# Side-chain choices at a nanobody interface with an OB domain

The starting design was a nanobody (VHH) set against the transport-associated OB type 2 domain-containing protein from Mesorhizobium. Its CDR3 lay along the target's strands, flanked by polar contacts from CDR2.

Target sequence: MFRSAGGLILPLPVGARPTDAAGRELVYGIRPEHIRATAQGMPGTVTLLEATGSEIFAKVDCAGEEIACLFRERLPLKQGAQIRIEVDRACAHLFDAKTGRRM

Starting nanobody: QWQLVESGGGLVQAGGSLRLSCTASGRTISRNRMGWYRQTAGNEREWVAYISSSGRTNYADSVKGRFTISRDNAKNTVYLQMNSLKPEDTAVYYCAASDPNWSLIGRGGGPPSWGQGTPVTVSS

In silico complex, binder last:
């Protein structure tokens, strides 16, 4: 499991090994379109919304982490709304925090 | 795709200040997580600071309290104000823009686009 400084817990990307993280500070990366609003997801607060046609770009604060999401379904969101989001670990990646290189 | 150009580097006495600028051309930076990295000879680039698209900031422990990252989206520019400089801060400083198609969690950067770098020398 990946843990952020604020205590946010994320599943390791598919194919990532715990030893790849050993002794390194890492950044968890995923494309916004691969994050879904789900009942089982991690709780967050919407801090920014931009609606463009059938898509909604949102910034969601989860445990102090700002997470960009692109929702392709009509959701009745407004700034300050509570939402639950879930990452697709098959589409997630790890980056070295110091160099920015993909692991 | 687009270019980042750093400026403001130079020679400064220990304890002094410099303000670095990074101006983007070819695209706006309004949705990008922006950052500064630095590199000394023989070492990998190290992350210094980032600023999110919404203005949230984070700093490496070695610079916290001395450096301030800021952005001016109207000028398509990111700044690094460096105060209380130490000889250890001597490096080439690079501006970096994260791909806006990544949601990034944690300190540091993801897959960046780099500028050319601006050298900073802090003499004792």
């Amino acid at each position: 499991m990946f843990r952020s400084a604020g205590g946010l817990i994320l599943p390791l990307p598919v194919g990532a090994r715990p030893t790849d993280a050993a002794g390194r500070e890492l950044v968890y990366g995923i494309r916004p379109e691969h994050i879904r609003a789900t009942a089982q997801g991690m709780p967050g607060t919407v801090t920014l919304l931009e609606a463009t046609g059938s898509e909604i770009f949102a910034k969601v604060d989860c445990a102090g982490e700002e997470i960009a999401c692109l929702f392709r379904e009509r959701l009745p969101l407004k700034q300050g709304a509570q939402i639950r989001i879930e990452v697709d670990r098959a589409c997630a990646h790890l980056f070295d925090a110091k160099t920015g290189r993909r692991m | 795709q687009w270019q980042l150009v750093e400026s403001g580097g130079g020679l400064v006495q220990a304890g002094g200040s410099l303000r670095l600028s990074c101006t983007a051309s070819g695209r706006t930076i309004s949705r990008n997580r922006m950052g500064w990295y630095r590199q000394t000879a023989g070492n990998e680039r190290e992350w210094v600071a980032y600023i999110s698209s919404s203005g949230r900031t984070n700093y490496a422990d070695s610079v916290k309290g001395r450096f301030t990252i800021s952005r001016d989206n109207a000028k398509n520019t990111v700044y690094l104000q460096m105060n209380s400089l130490k000889p250890e801060d001597t490096a080439v400083y690079y501006c970096a823009a994260s791909d806006p198609n990544w949601s990034l969690i944690g300190r540091g950067g993801g897959p960046p686009s780099w500028g050319q770098g601006t050298p900073v020398t802090v003499s004792s």

Numbering is sequential along each chain and follows no antibody scheme. In CDR3, S103 and I105 formed backbone hydrogen bonds with target I30 and Y28, while W102 and P111 rested against target F95. CDR2 reached target K59, D61 and E66, and the framework met the target loop at K98 and T99. All structures and effects on binding described here were computed, and none has been tested experimentally.

Each variant was made from the reference, the best design up to that point, and compared with it.

## CDR3 along the target's strands

Variant 1 combined I29F, W102I and G110P. Binder I29 had no stable contact, W102 lay against target G29, I30, H93 and F95, and G110 grazed target F95 and G100. Predicted affinity was essentially unchanged, and the starting design remained the reference. F29 found no lasting partner, I102 lost target H93, and P110 settled against target F95. A loss and a gain may have cancelled, but the edits were not separated.

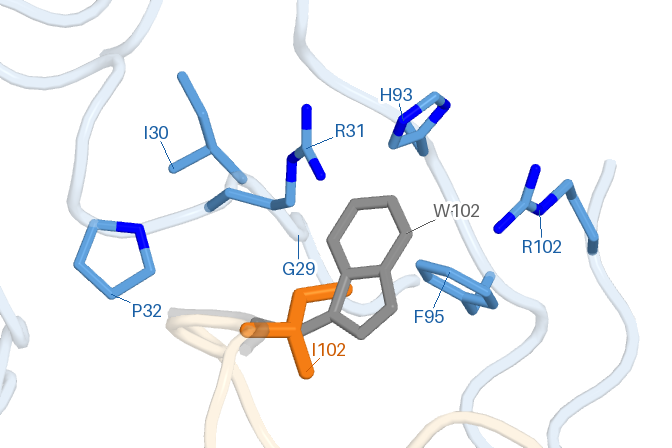
W102I beside target G29, I30, H93 and F95, with the old side chain in gray, the new one in orange and target residues in blue. The close-ups each come from a single predicted structure, whose polar contacts are dashed; the text goes by what most predictions agree on, which may be fewer bonds.

Variant 2 carried W102A alone, replacing the ring that spanned target G29, I30, H93 and F95. The edit was predicted to diminish binding and was dropped. The binder could not be placed reliably, so its contacts were uncertain, but a methyl group was probably too small for this patch.

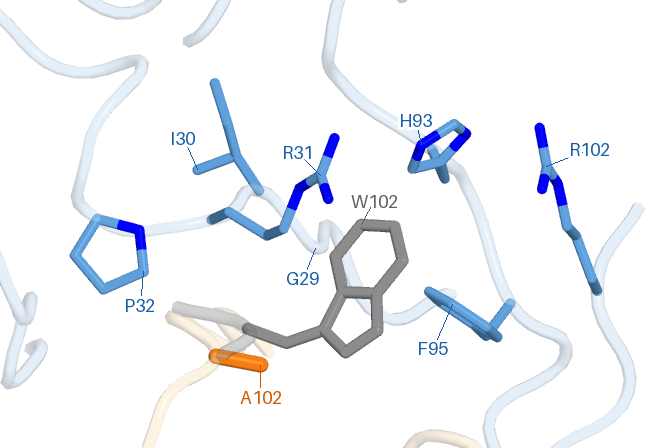
W102A near target G29, I30, H93 and F95.

In variant 3, G110A added a methyl group where glycine had only brushed target F95 and G100. Predicted affinity was higher, and this became the reference. A110 sat against target F95, suggesting a useful hydrophobic contact. Alanine may also have restrained the loop.

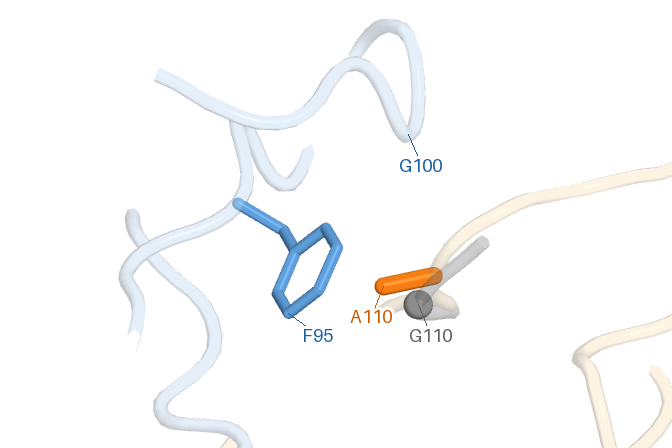
G110A beside target F95 and G100.

Variant 4, I105V, shortened a side chain nestled among target L8, L10, Y28, E65 and I67. It was expected to leave affinity about the same and was not kept. Valine retained the backbone bond to target Y28 and touched F2, L10, E65 and I67, so either branched side chain seemed adequate.

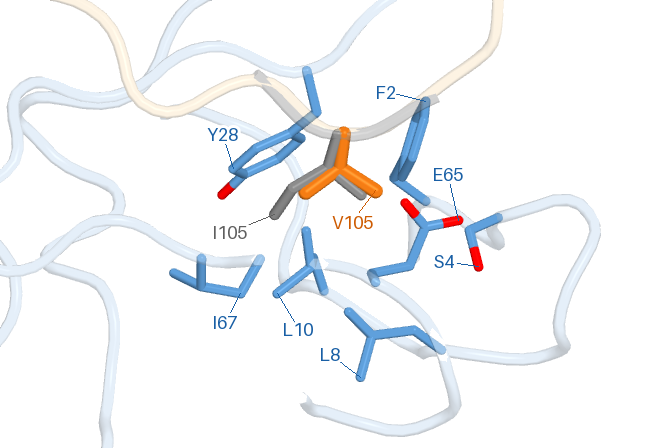
I105V among target F2, L8, L10, Y28, E65 and I67.

Variant 5 brought together W102Y, R107W and G109L. In the reference, W102 covered target G29, I30, R31, H93 and F95, R107 formed a salt bridge with target E25, and G109 skimmed target V27, F95 and G100. The combination was predicted to boost binding, and all three edits were carried forward. Y102 kept the same partners, W107 gave up the salt bridge and grazed target V27 and A97, and L109 scarcely reached target G100. These contacts did not explain the gain.

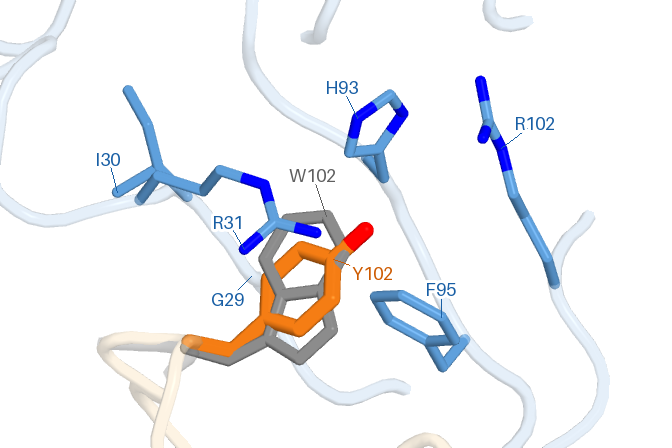
W102Y against target G29, I30, R31, H93 and F95.

Variant 6 introduced S103N. The serine had fitted against target I30 and A68, hydrogen bonding to the backbone of each. Predicted affinity was lower, so serine stayed. Asparagine held both partners and also touched target I67, but hydrogen bonds from binder S53, S54 and G106 to target K59, E66 and E65 disappeared. The larger side chain may have shifted the binder at their expense.

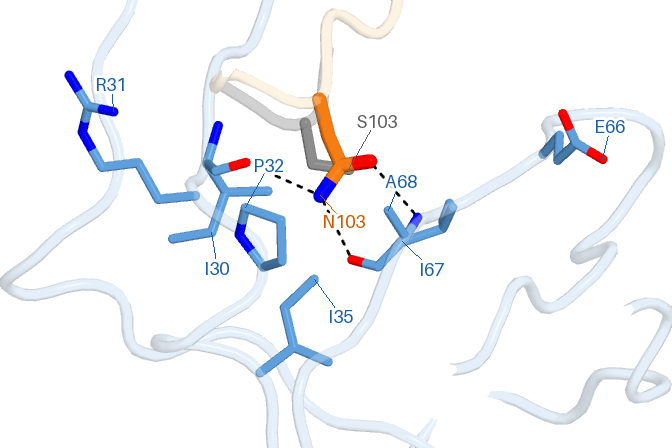
S103N near target I30, I67 and A68.

In variant 7, W107R restored arginine where tryptophan had lightly touched target V27 and A97. This was expected to enhance affinity, and the variant became the reference. The salt bridge to target E25 returned, and binder R56 gained one with target E66. Charge pairing likely suited this site better than a loosely placed ring, suggesting that variant 5 had advanced despite R107W.

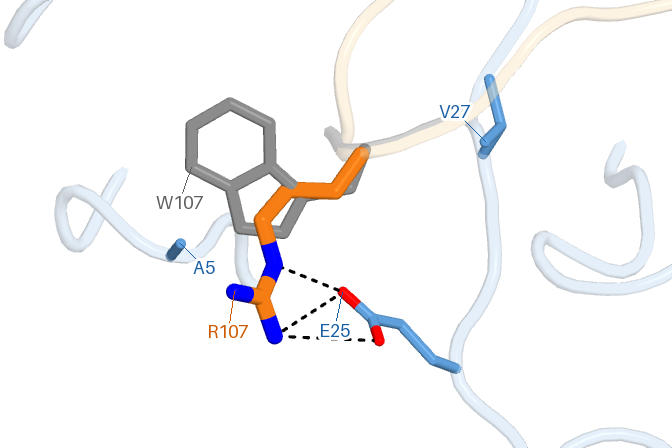
W107R beside target E25 and V27.

## The surface around target F95

Variant 8, A110T, put a branched, polar side chain in place of the methyl on target F95. It was predicted to diminish binding and was set aside. Threonine still met F95, but binder P111 no longer did, which suggested crowding between the neighbors.

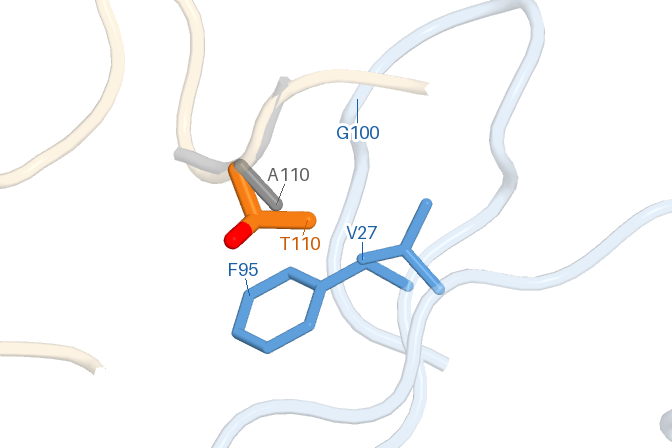
A110T near target V27, F95 and G100.

Variant 9 replaced the same alanine on target F95 with a large ring, through A110W. Predicted affinity was lower, and the reference stood. Tryptophan reached target F95, G100 and R102 and hydrogen bonded to the G100 backbone. However, binder Y102 lost target G29 and F95, and binder R56 lost its salt bridge to target E66. The ring apparently made its contacts by displacing others.

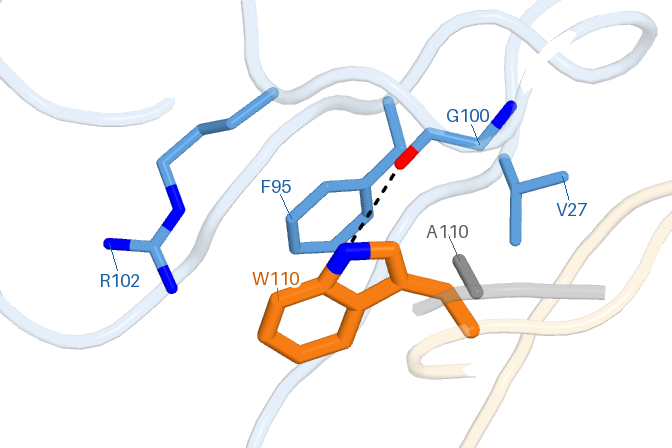
A110W among target V27, F95, G100 and R102.

With Y102I, variant 10 removed the ring lying across target G29, I30, R31, H93 and F95. Little change in affinity was predicted, and tyrosine was retained. Isoleucine kept only target G29, while binder R31 gained a salt bridge to target E50 that may have compensated. An aromatic ring did not appear essential here.

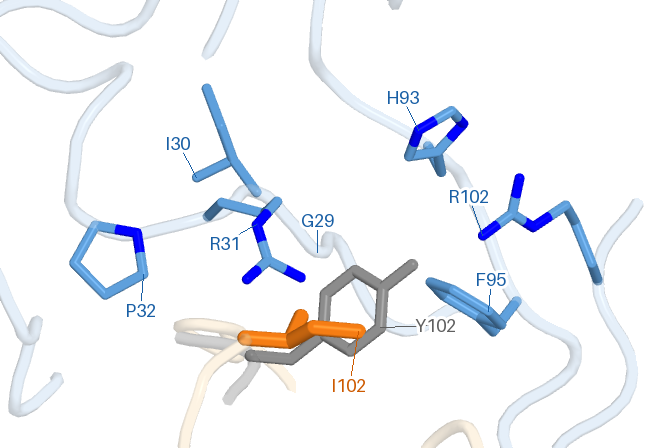
Y102I beside target G29, I30, R31, H93 and F95.

## CDR2 and the far end of CDR3

Variant 11 carried S53P, removing a CDR2 serine that hydrogen bonded to target K59. Predicted affinity was similar, and the reference did not change. Proline made only glancing contact with K59, so that bond probably contributed little, as is common where water competes for polar groups.

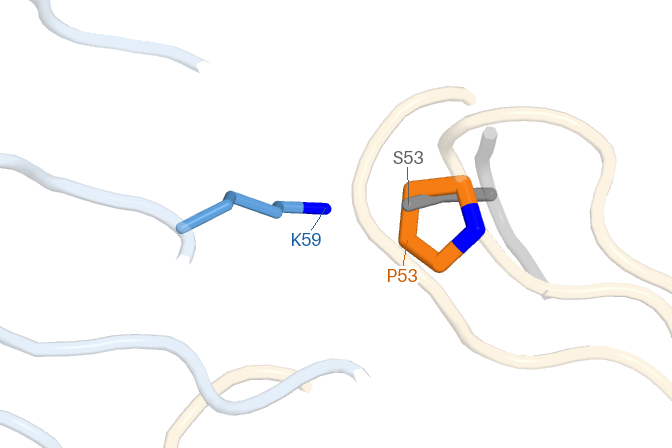
S53P next to target K59.

In variant 12, A110L lengthened the side chain resting on target F95. The edit was expected to reduce affinity and was not adopted. Leucine kept that contact, but binder P111 lost it. Binder Y37 also lost a hydrogen bond to target A97, and R56 its salt bridge to target E66. A bridge gained between binder R31 and target E50 seemingly could not offset the disturbance.

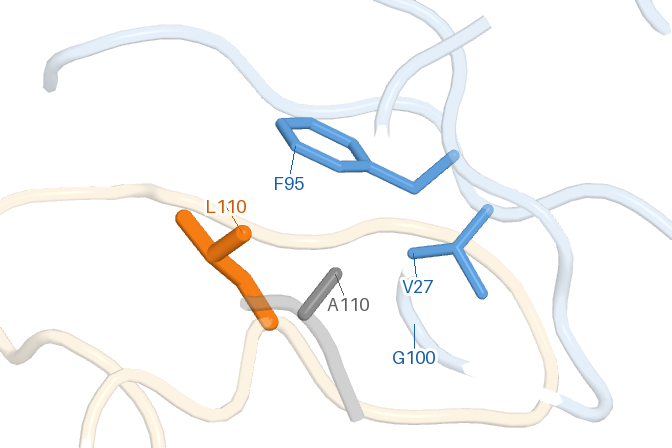
A110L near target V27, F95 and G100.

Variant 13 made the edit P111L at the adjacent proline, which also leaned on target F95. It was predicted to boost binding and became the reference. Leucine preserved the F95 contact and added a backbone hydrogen bond with target G100. Proline lacks an amide hydrogen and restricts the backbone, so replacing it plausibly allowed this pairing.

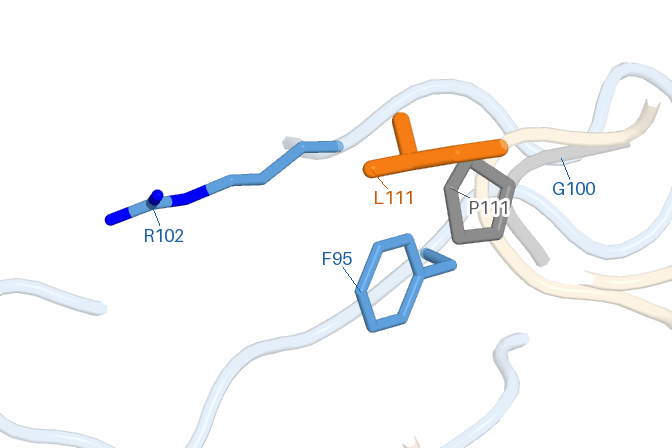
P111L beside target F95, G100 and R102.

Variant 14, L109G, removed a side chain that only skirted target V27, F95, D96 and G100. Predicted affinity was much lower, and leucine stayed. Glycine still brushed the target, and binder I105 gained contact with target Y28, but binder L111 came away from target F95 and E44 lost its packing and salt bridge with target K98. Leucine's direct contacts hardly explained so large an effect. It may have supported a loop shape that flexible glycine could not hold.

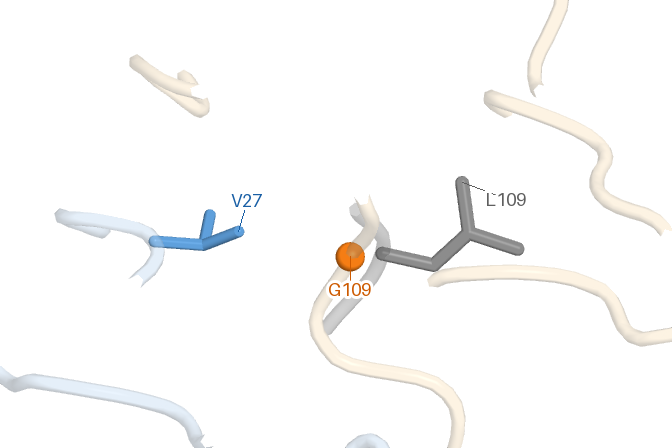
L109G next to target V27.

In variant 15, R56L replaced a CDR2 arginine that formed salt bridges with target D61 and E66 and a hydrogen bond to the G64 backbone. Affinity was expected to hold roughly steady, and arginine was kept. Leucine simply lay against target E66. The cost of stripping water from the charges may have offset much of what the bridges offered.

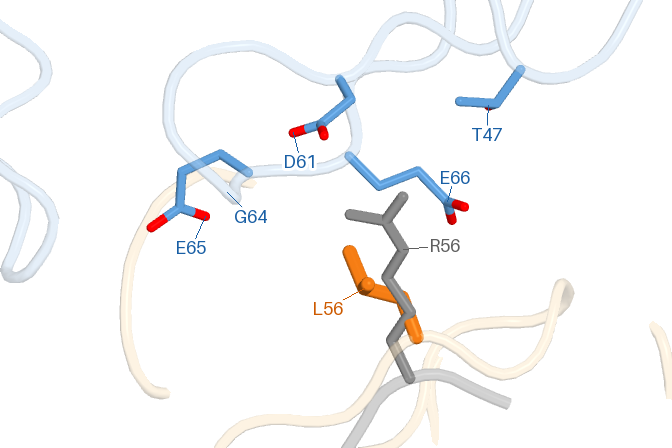
R56L near target D61, G64 and E66.

Variant 16 applied A110L to the alanine on target F95, now with leucine at binder position 111. This was predicted to diminish binding sharply, and alanine was retained. L110 touched F95 and binder I105 gained target Y28, but binder Y102 lost F95 and E44 separated from target K98. Extra bulk at 110 again seemed to unseat other contacts, perhaps more severely beside L111.

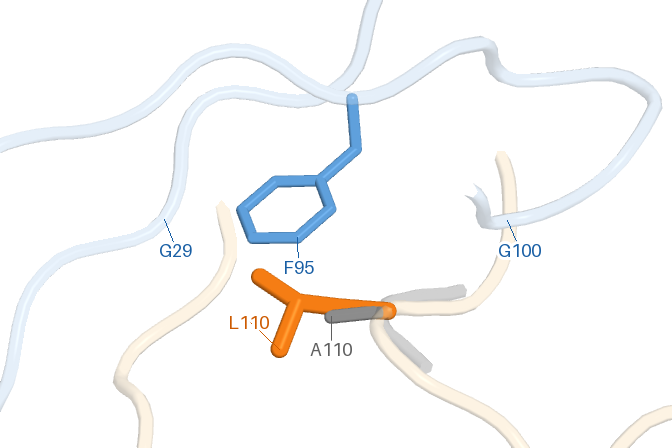
A110L among target G29, F95 and G100.

## The whole interface

The best design was variant 13, which differed from the start by W102Y, G109L, G110A and P111L. Its predicted affinity was much higher than the starting design's, and its interface was modeled with confidence.

Final nanobody: QWQLVESGGGLVQAGGSLRLSCTASGRTISRNRMGWYRQTAGNEREWVAYISSSGRTNYADSVKGRFTISRDNAKNTVYLQMNSLKPEDTAVYYCAASDPNYSLIGRGLALPSWGQGTPVTVSS

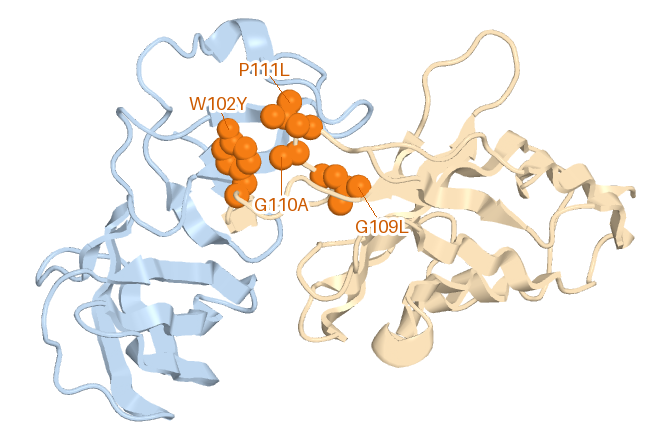
The final complex, with the target in pale blue, the binder in pale orange and side chains that differ from the start as orange spheres.

Against this target, the predictions favored a CDR3 anchored by backbone hydrogen bonds from binder positions 103, 105 and 111 to target I30, Y28 and G100. Small serine suited 103, isoleucine or valine suited 105, and arginine at 107 complemented target E25. Around target F95, they favored a substantial aromatic or hydrophobic side chain at binder 102, alanine at 110 and leucine at 111, supported by leucine at 109. CDR2 positions 53 and 56 tolerated the replacements tried.

The choices to avoid, by these predictions, were alanine at 102, asparagine at 103, tryptophan at 107, glycine at 109, and threonine, leucine or tryptophan at 110. Larger side chains at 103 and 110 kept or extended their own contacts while costing others, so each edit had to be judged across the whole interface.